The starting design was a 121-residue nanobody (VHH) directed at a HicB family antitoxin from a type II toxin-antitoxin system of Mycobacteriales. Every structure and outcome here came from a structure prediction model, and none was measured in an assay.

Target sequence: MTTQLTATATRSEGWWAVSVPEVDGLFTQARSLDEIPAMVRDALTLFPEYGIDPADTEISVEMVASTE

Starting nanobody: QVQLVESGGRLVQTGGSLRLSCAASGDTFSDYVMGWFRQAPGKEREFVAAIARSGLATYYADSVAGRFTISRDNAKNTVALQMNSLKPEDTAIYYCAARSARSRSVEYDYWGQGTQVTVSS

Computed backbone of the complex, before any changes:
Amino acid sequence: MTTQLTATATRSEGWWAVSVPEVDGLFTQARSLDEIPAMVRDALTLFPEYGIDPADTEISVEMVASTE
Amino acid sequence: QVQLVESGGRLVQTGGSLRLSCAASGDTFSDYVMGWFRQAPGKEREFVAAIARSGLATYYADSVAGRFTISRDNAKNTVALQMNSLKPEDTAIYYCAARSARSRSVEYDYWGQGTQVTVSS
Repeated sequence: MTTQLTATATRSEGWWAVSVPEVDGLFTQARSLDEIPAMVRDALTLFPEYGIDPADTEISVEMVASTE
Repeated sequence: QVQLVESGGRLVQTGGSLRLSCAASGDTFSDYVMGWFRQAPGKEREFVAAIARSGLATYYADSVAGRFTISRDNAKNTVALQMNSLKPEDTAIYYCAARSARSRSVEYDYWGQGTQVTVSS
């Protein structure tokens, strides 16, 4: 069973700050947009109680515009 | 098999700071989620903090968020817990623990012997 997740990405000084609204408390970072799904799957290992298998996820990356 | 040894626990005054360290040996350290737990006398062991394999994702119990910082050094096979603004309620035996990042269980598989932290009024 594949879990759909959203990675909200905000640009900051040469890196991306990433959060996942579906998993409360999940925050991570990545150097490029390509790395975001892997970094989210890494962070999911902190939350086994959600019952989400990191290998069985579909991660949609949404970029959020920075005001600066 | 992973062996974990905590160090750095001692007596400190309220408002003080303390850094705990955990040295890991055995299996490949970078395959594990690492955590800190604590147990006060007469209480159940409680979660304090966890850190993912990359060292970039962390999670904290509400009672310590903003005061404690977990970190890891995969080259040195160590995990640290920096504790600031200590309160008497933080008095406990602190345990380092490891869980395979590939495990779907909430349970940690390997535990250290613990290090005593005492925060005086």

Residues are numbered sequentially along each chain, not by an antibody scheme. The nanobody sat mainly against a largely helical stretch of the target, from Asp42 to Glu49. In CDR1, Val33 rested on target Thr45. In CDR2, Ala52 lay against target Asp42 and Leu46, and Ser54 hydrogen bonded to that aspartate through both backbone and side chain. Leu56, Ala57 and Tyr59 met target Gln29, Ala43 and Phe47, respectively.

In CDR3, Arg99 hydrogen bonded to the backbone of target Thr45 and leaned on target Pro48. Ala101 touched target Thr45, Arg104 reached target Asp53, and Val106 covered target Pro48 and Glu49.

Each design was built on the baseline, meaning the best nanobody so far, and compared with it. Substitutions were carried forward only when a design became the new baseline.

## Design 1: positions 101 and 104

Together, p.Ala101Lys and p.Arg104Lys were predicted to be very harmful. The model could no longer place the nanobody reliably, so no new contacts could be read. A long, charged lysine may not have fitted where Ala101 met target Thr45, though the exchange beside target Asp53 could also have contributed.

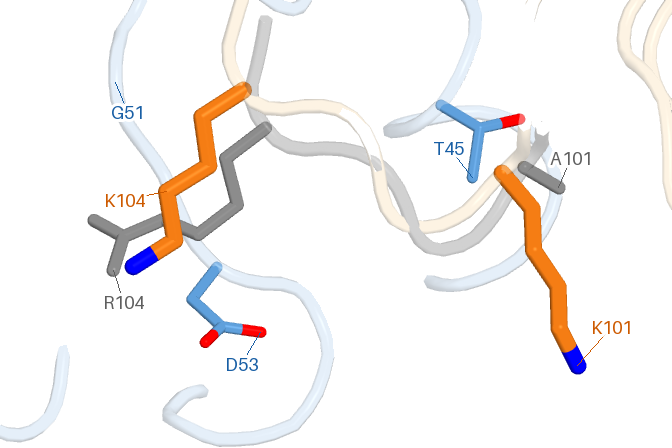
The p.Arg104Lys and p.Ala101Lys sites near target Thr45, Gly51 and Asp53, with old side chains gray, new ones orange and target residues blue. Each close-up shows one of several predicted models, with close polar atoms joined by dashes; the text counts only contacts that most of the models share.

## Design 2: positions 52, 56 and 59

With p.Ala52Lys, p.Leu56Asn and p.Tyr59Leu, the design underperformed badly in silico. Its position on the target became uncertain. Lysine added bulk against target Asp42 and Leu46, asparagine offered less nonpolar surface to target Gln29, and leucine removed the ring beside target Phe47. Any of these could have been responsible.

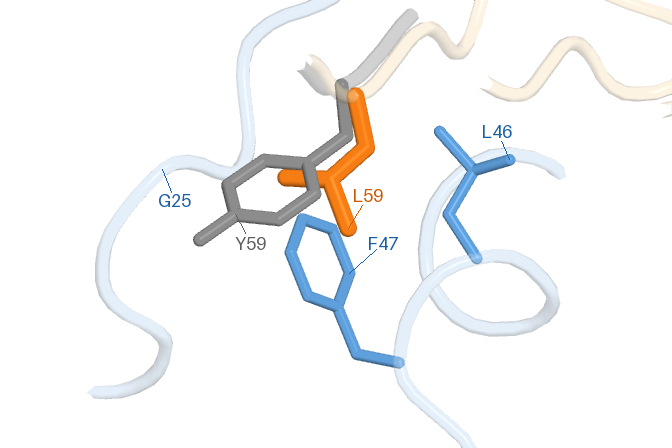
The p.Tyr59Leu substitution laid onto the earlier pose, with target Gly25, Leu46 and Phe47.

## Design 3: position 54

The single substitution p.Ser54Phe came out ahead in the prediction. Serine's side-chain hydrogen bond to target Asp42 disappeared, but the backbone bond stayed, and the new ring packed against target Met39 and Asp42. Methionine's flexible, nonpolar side chain is a good partner for an aromatic ring, and this packing probably outweighed the lost polar contact. This design became the baseline.

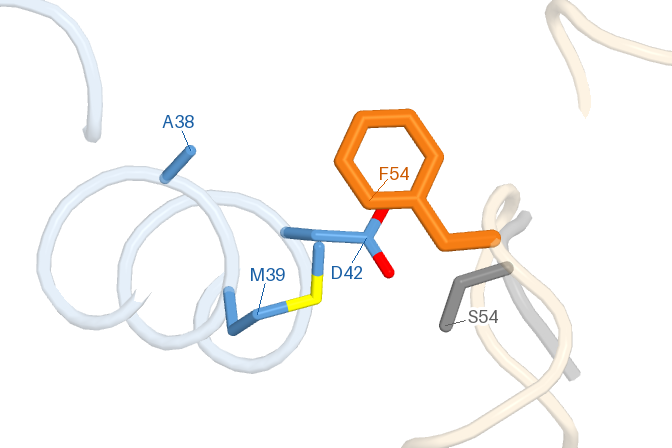
The p.Ser54Phe substitution beside target Ala38, Met39 and Asp42.

## Design 4: positions 54 and 56

After p.Phe54Tyr and p.Leu56Asp, the modelled interface deteriorated sharply. No dependable binding mode emerged. Tyrosine added a hydroxyl to the ring that had lain on target Met39, while aspartate replaced the leucine on target Gln29. A negative charge may have been unwelcome on this acidic target, but the two effects could not be separated.

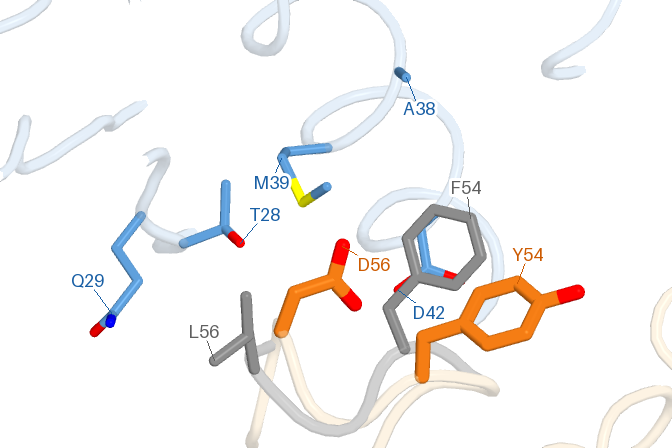
The p.Leu56Asp and p.Phe54Tyr substitutions overlaid on the earlier pose, near target Gln29, Met39 and Asp42.

## Design 5: positions 52, 53 and 101

For p.Ala52Ile, p.Arg53His and p.Ala101Asp combined, predicted affinity was far lower. The complex was too uncertain to interpret. Both alanines had sat directly against the target helix, where larger residues might have clashed. Arg53, whose backbone hydrogen bonded to target Asp42 in the baseline, also gave up a positive charge near that acid.

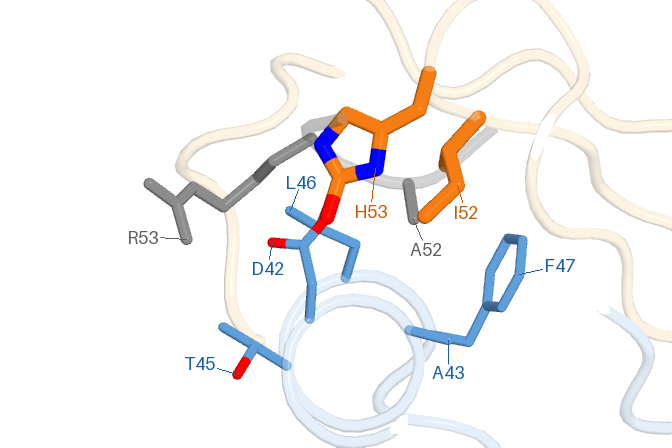
The p.Ala52Ile and p.Arg53His substitutions with target Asp42, Ala43, Thr45 and Leu46.

## Design 6: positions 52, 56 and 58

The set p.Ala52Met, p.Leu56His and p.Thr58Val fell far behind in the prediction. It yielded no trustworthy arrangement. Thr58 had only grazed target Phe27 and Leu46, and valine is similar in size. That made crowding by Met52 against the target helix, or the polar His56 beside target Gln29, the likelier explanations.

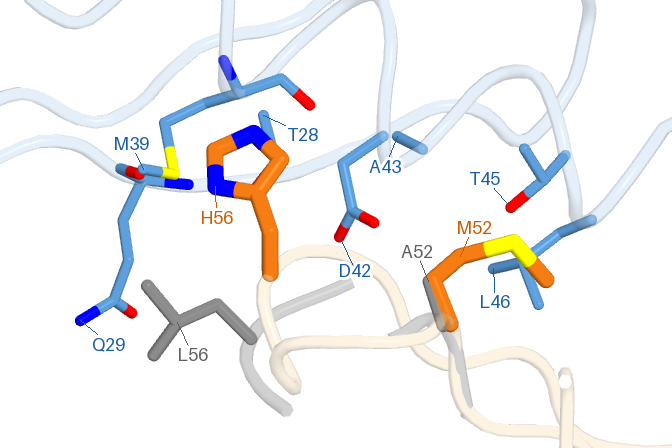
The p.Ala52Met and p.Leu56His substitutions placed on the earlier pose, near target Gln29, Asp42 and Leu46.

## Design 7: positions 53 and 58

The pair p.Arg53His and p.Thr58Arg underperformed by a wide margin in silico. His53 only brushed target Asp42, without the backbone hydrogen bond that Arg53 had made. Arg58 kept a faint contact with target Leu46 but none with target Phe27, and the unchanged Leu56 lost its packing on target Gln29. This suggested that CDR2 had shifted, though either substitution could have moved it.

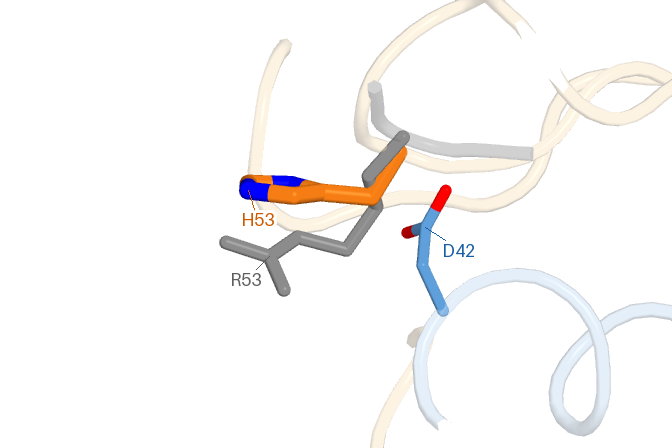
The p.Arg53His substitution next to target Asp42.

## Design 8: positions 59, 105 and 106

Introducing p.Tyr59Gly, p.Ser105Pro and p.Val106Ile was predicted to be severely harmful. The model found no convincing placement. Glycine removed the side chain that had met target Phe47, proline constrained the CDR3 backbone near target Pro48, and isoleucine enlarged the residue on target Pro48 and Glu49. Lost packing and a distorted loop were both plausible causes.

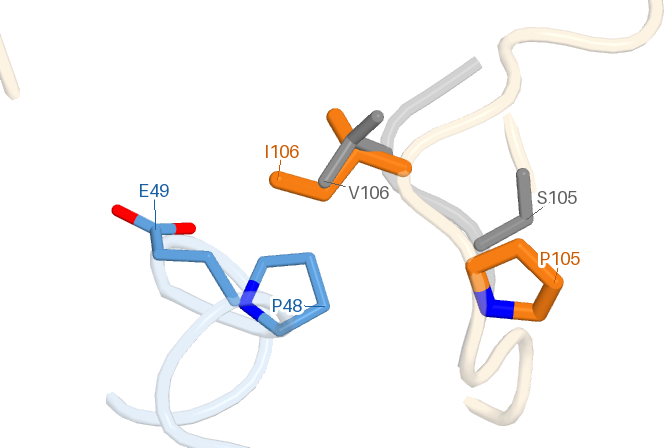
The p.Val106Ile and p.Ser105Pro substitutions beside target Pro48 and Glu49.

## Design 9: position 50

With p.Ala50Trp alone, the modelled interface deteriorated greatly. Ala50 had made only slight contact with target Leu46, and the tryptophan variant could not be positioned with confidence. The indole was probably too large for the space, so a light contact did not necessarily mean room to grow.

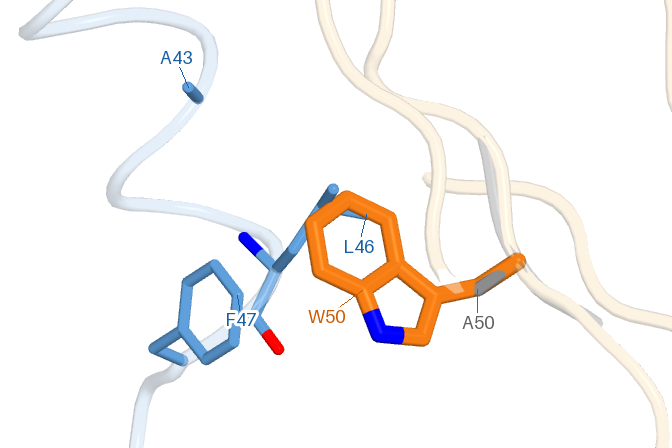
The p.Ala50Trp substitution superimposed on the earlier pose, with target Ala43, Leu46 and Phe47.

## Design 10: position 104

On its own, p.Arg104Leu was predicted to be harmless, with no clear gain. In this baseline, Arg104 only skimmed target Pro48 and Gly51, and leucine was similarly loose against target Pro48, Ile52 and Asp53. The positive charge seemed dispensable at this edge of the site. The baseline retained arginine.

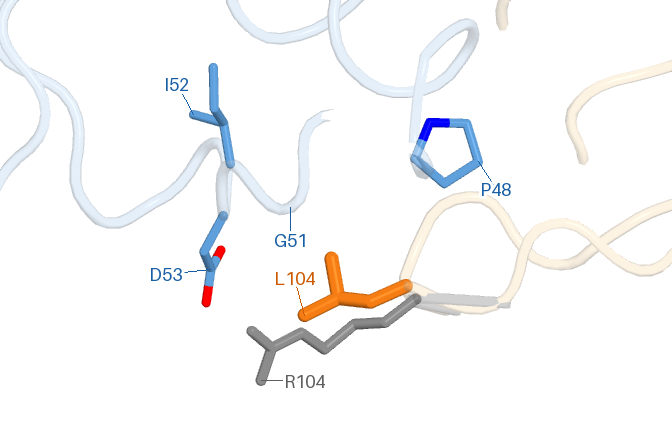
The p.Arg104Leu substitution near target Pro48, Gly51, Ile52 and Asp53.

## Design 11: position 33

After p.Val33Met, predicted affinity was much lower. Valine had packed on target Thr45, whereas methionine left the binding mode unresolved. Both are nonpolar, which pointed to shape as the problem: the longer chain may have held the target helix away from the surrounding loops.

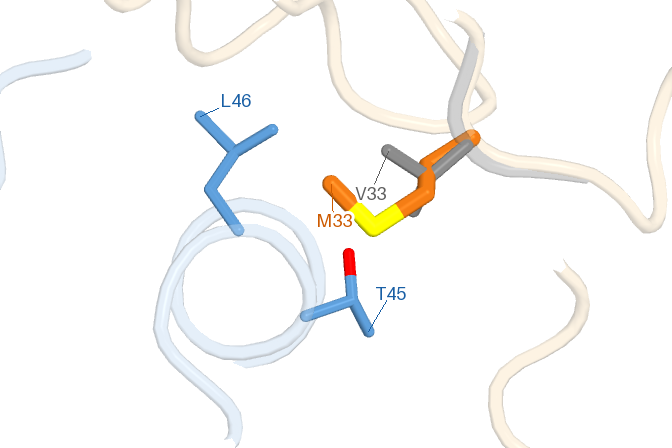
The p.Val33Met substitution set on the earlier pose, beside target Thr45 and Leu46.

## Design 12: positions 51 and 104

Combining p.Ile51Phe with p.Arg104Tyr put the design far behind in the prediction. No reliable complex was obtained. Both original residues had been marginal to the interface, Ile51 near target Leu46 and Arg104 near target Pro48 and Gly51, so their contacts did not explain the loss. Position 51 usually faces into a nanobody's core, where a ring might have disturbed the base of CDR2.

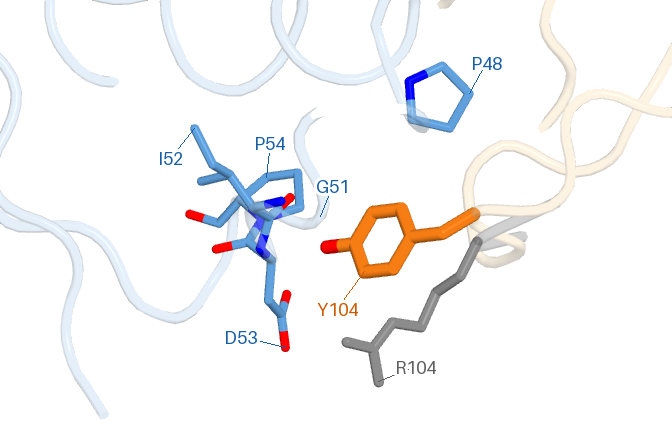
The p.Arg104Tyr substitution laid over the earlier pose, near target Pro48, Ile52 and Asp53.

## Design 13: positions 56, 102 and 104

With p.Leu56Val, p.Arg102Glu and p.Arg104Leu, the design outperformed the baseline in silico. Val56 kept the contact with target Gln29 and also packed on target Met39, the partner of nanobody Phe54. Neither residue at position 102 touched the target consistently, and Leu104 again made only glancing contacts.

Since p.Arg104Leu alone had been neutral, the compact valine's extra packing was an attractive explanation, but it was never tested separately. All three substitutions entered the baseline.

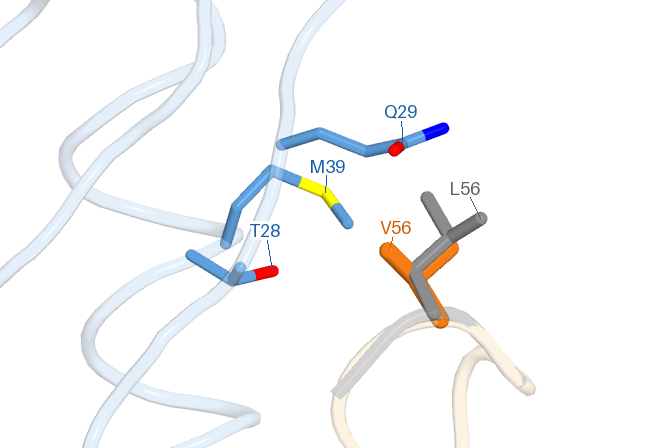
The p.Leu56Val substitution with target Thr28, Gln29 and Met39.

## Design 14: positions 52 and 99

The substitutions p.Ala52Asn and p.Arg99Val were predicted to be highly harmful together. The nanobody's placement became doubtful. Valine could not reproduce the side-chain hydrogen bond from Arg99 to the backbone of target Thr45, and had less reach toward target Pro48. Asparagine also put a larger, polar group against target Leu46. Either change might have sufficed.

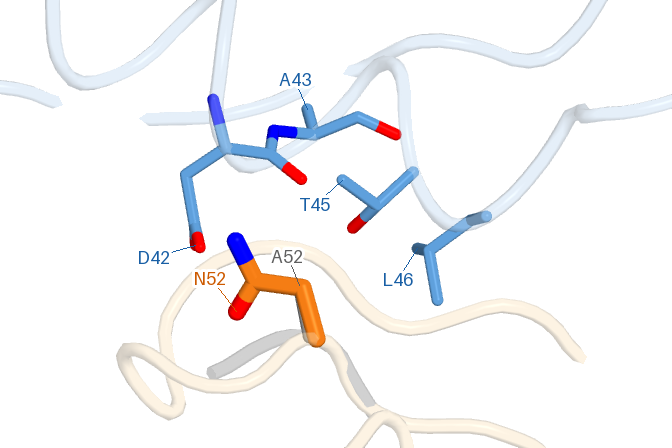
The p.Ala52Asn substitution mapped onto the earlier pose, with target Asp42, Ala43, Thr45 and Leu46.

## Design 15: positions 59 and 105

Following p.Tyr59Arg and p.Ser105Leu, the modelled interface improved. Tyrosine had simply rested on target Phe47. Arginine kept that contact, packed on target Leu46, hydrogen bonded to its backbone and formed a salt bridge with target Glu49. Its long carbon chain and charged tip appeared well matched to a nonpolar patch bordered by an acid.

Leu105, like the serine before it, scarcely met target Pro48, although neighbouring Leu104 now packed on target Asp53. Both substitutions were carried into the baseline.

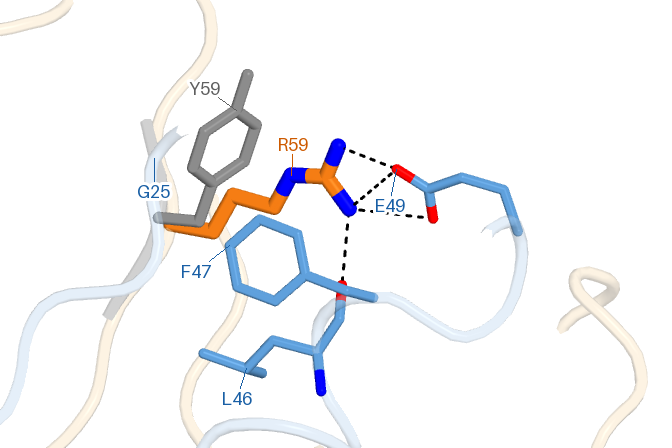
The p.Tyr59Arg substitution among target Gly25, Leu46, Phe47 and Glu49.

## Design 16: position 51

With p.Ile51Val, predicted affinity was essentially unchanged. Both side chains made only a light contact with target Leu46. Removing one carbon while keeping a branched, nonpolar residue apparently mattered little here, and the baseline kept isoleucine.

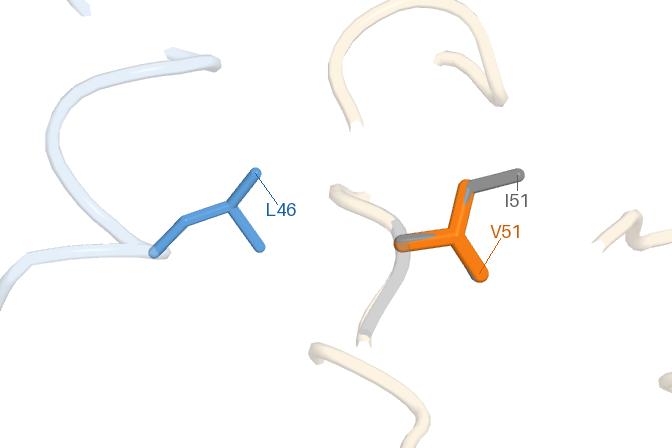
The p.Ile51Val substitution near target Leu46.

## Design 17: position 59

The reversion p.Arg59Tyr came out behind in the prediction. Tyrosine still packed on target Phe47, but the salt bridge to target Glu49 was gone, as were the packing and hydrogen bond with target Leu46. Because Leu105 remained, this comparison isolated position 59 and showed that arginine itself contributed to predicted binding.

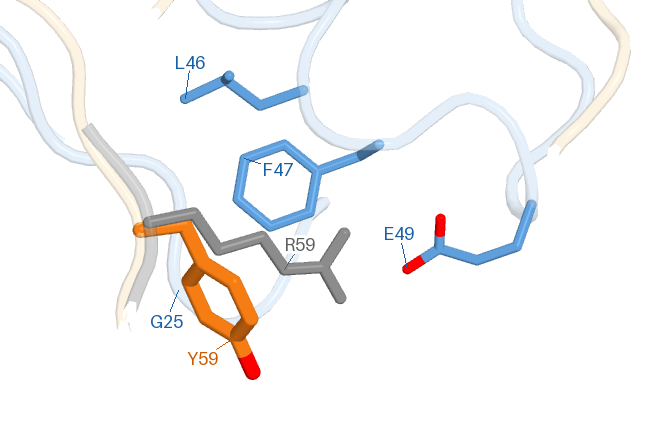
The p.Arg59Tyr substitution with target Gly25, Leu46, Phe47 and Glu49.

## Design 18: positions 33, 53 and 57

Carrying p.Val33Ile, p.Arg53Leu and p.Ala57Val, the design underperformed heavily in silico. The model did not settle on a credible complex. Isoleucine and valine added bulk against target Thr45 and Ala43, respectively, while leucine replaced the arginine whose backbone bonded to target Asp42. Crowding along the helix was plausible, but no single substitution could be blamed.

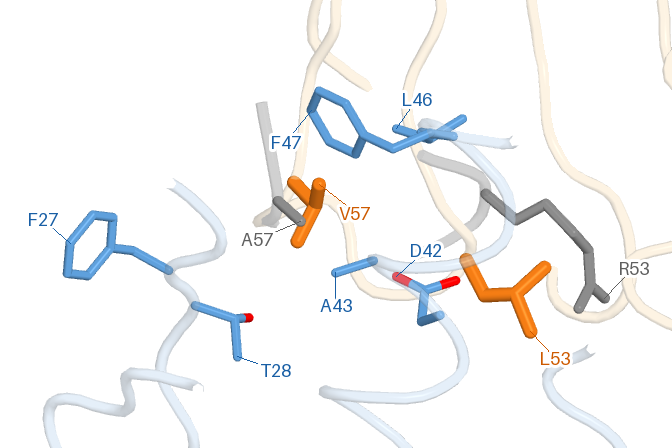
The p.Ala57Val and p.Arg53Leu substitutions near target Phe27, Asp42, Ala43 and Leu46.

## The resulting nanobody

Design 15 was the best overall. It came out far ahead of the starting nanobody in the prediction, with a confidently modelled interface. It carried p.Ser54Phe, p.Leu56Val, p.Tyr59Arg, p.Arg102Glu, p.Arg104Leu and p.Ser105Leu.

Final sequence: QVQLVESGGRLVQTGGSLRLSCAASGDTFSDYVMGWFRQAPGKEREFVAAIARFGVATRYADSVAGRFTISRDNAKNTVALQMNSLKPEDTAIYYCAARSAESLLVEYDYWGQGTQVTVSS

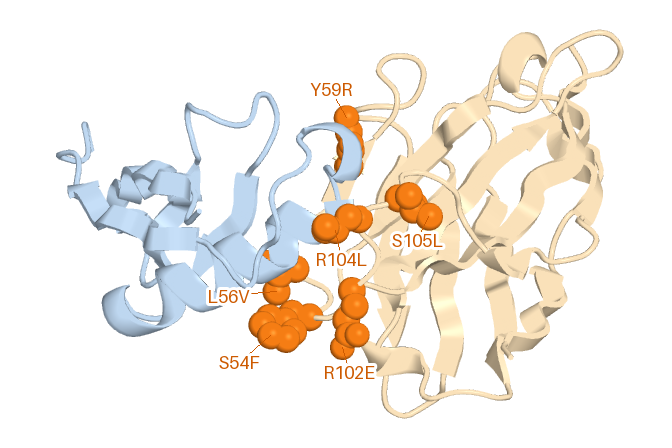
The whole final complex, with the target pale blue, the nanobody pale orange and side chains that differ from the start as orange spheres.

## What the predictions favored

The predictions favored a close fit along the target from Met39 to Glu49, with CDR2 supplying most of the interface. Single substitutions supported two choices: an aromatic Phe54 against target Met39 and Asp42, and a long, positive Arg59 spanning target Leu46, Phe47 and Glu49. A compact, nonpolar Val56 on target Gln29 and Met39 was favored as part of a combination.

The best model also held target Asp42 through the backbones of nanobody Arg53 and Phe54, and the backbone of target Thr45 through Arg99. In CDR3, Val106 covered target Pro48 and Glu49, while position 104 accepted arginine or leucine.

Against the target helix, the predictions favored keeping nanobody Val33, Ala50, Ala52, Ala57 and Ala101 small. Added bulk was predicted to be harmful on its own at positions 33 and 50, while the evidence at the other three came from combinations. Designs that put a polar residue at position 56, or replaced Arg53 or Arg99, also fared poorly in silico, always alongside other substitutions, so these were more tentative changes to avoid.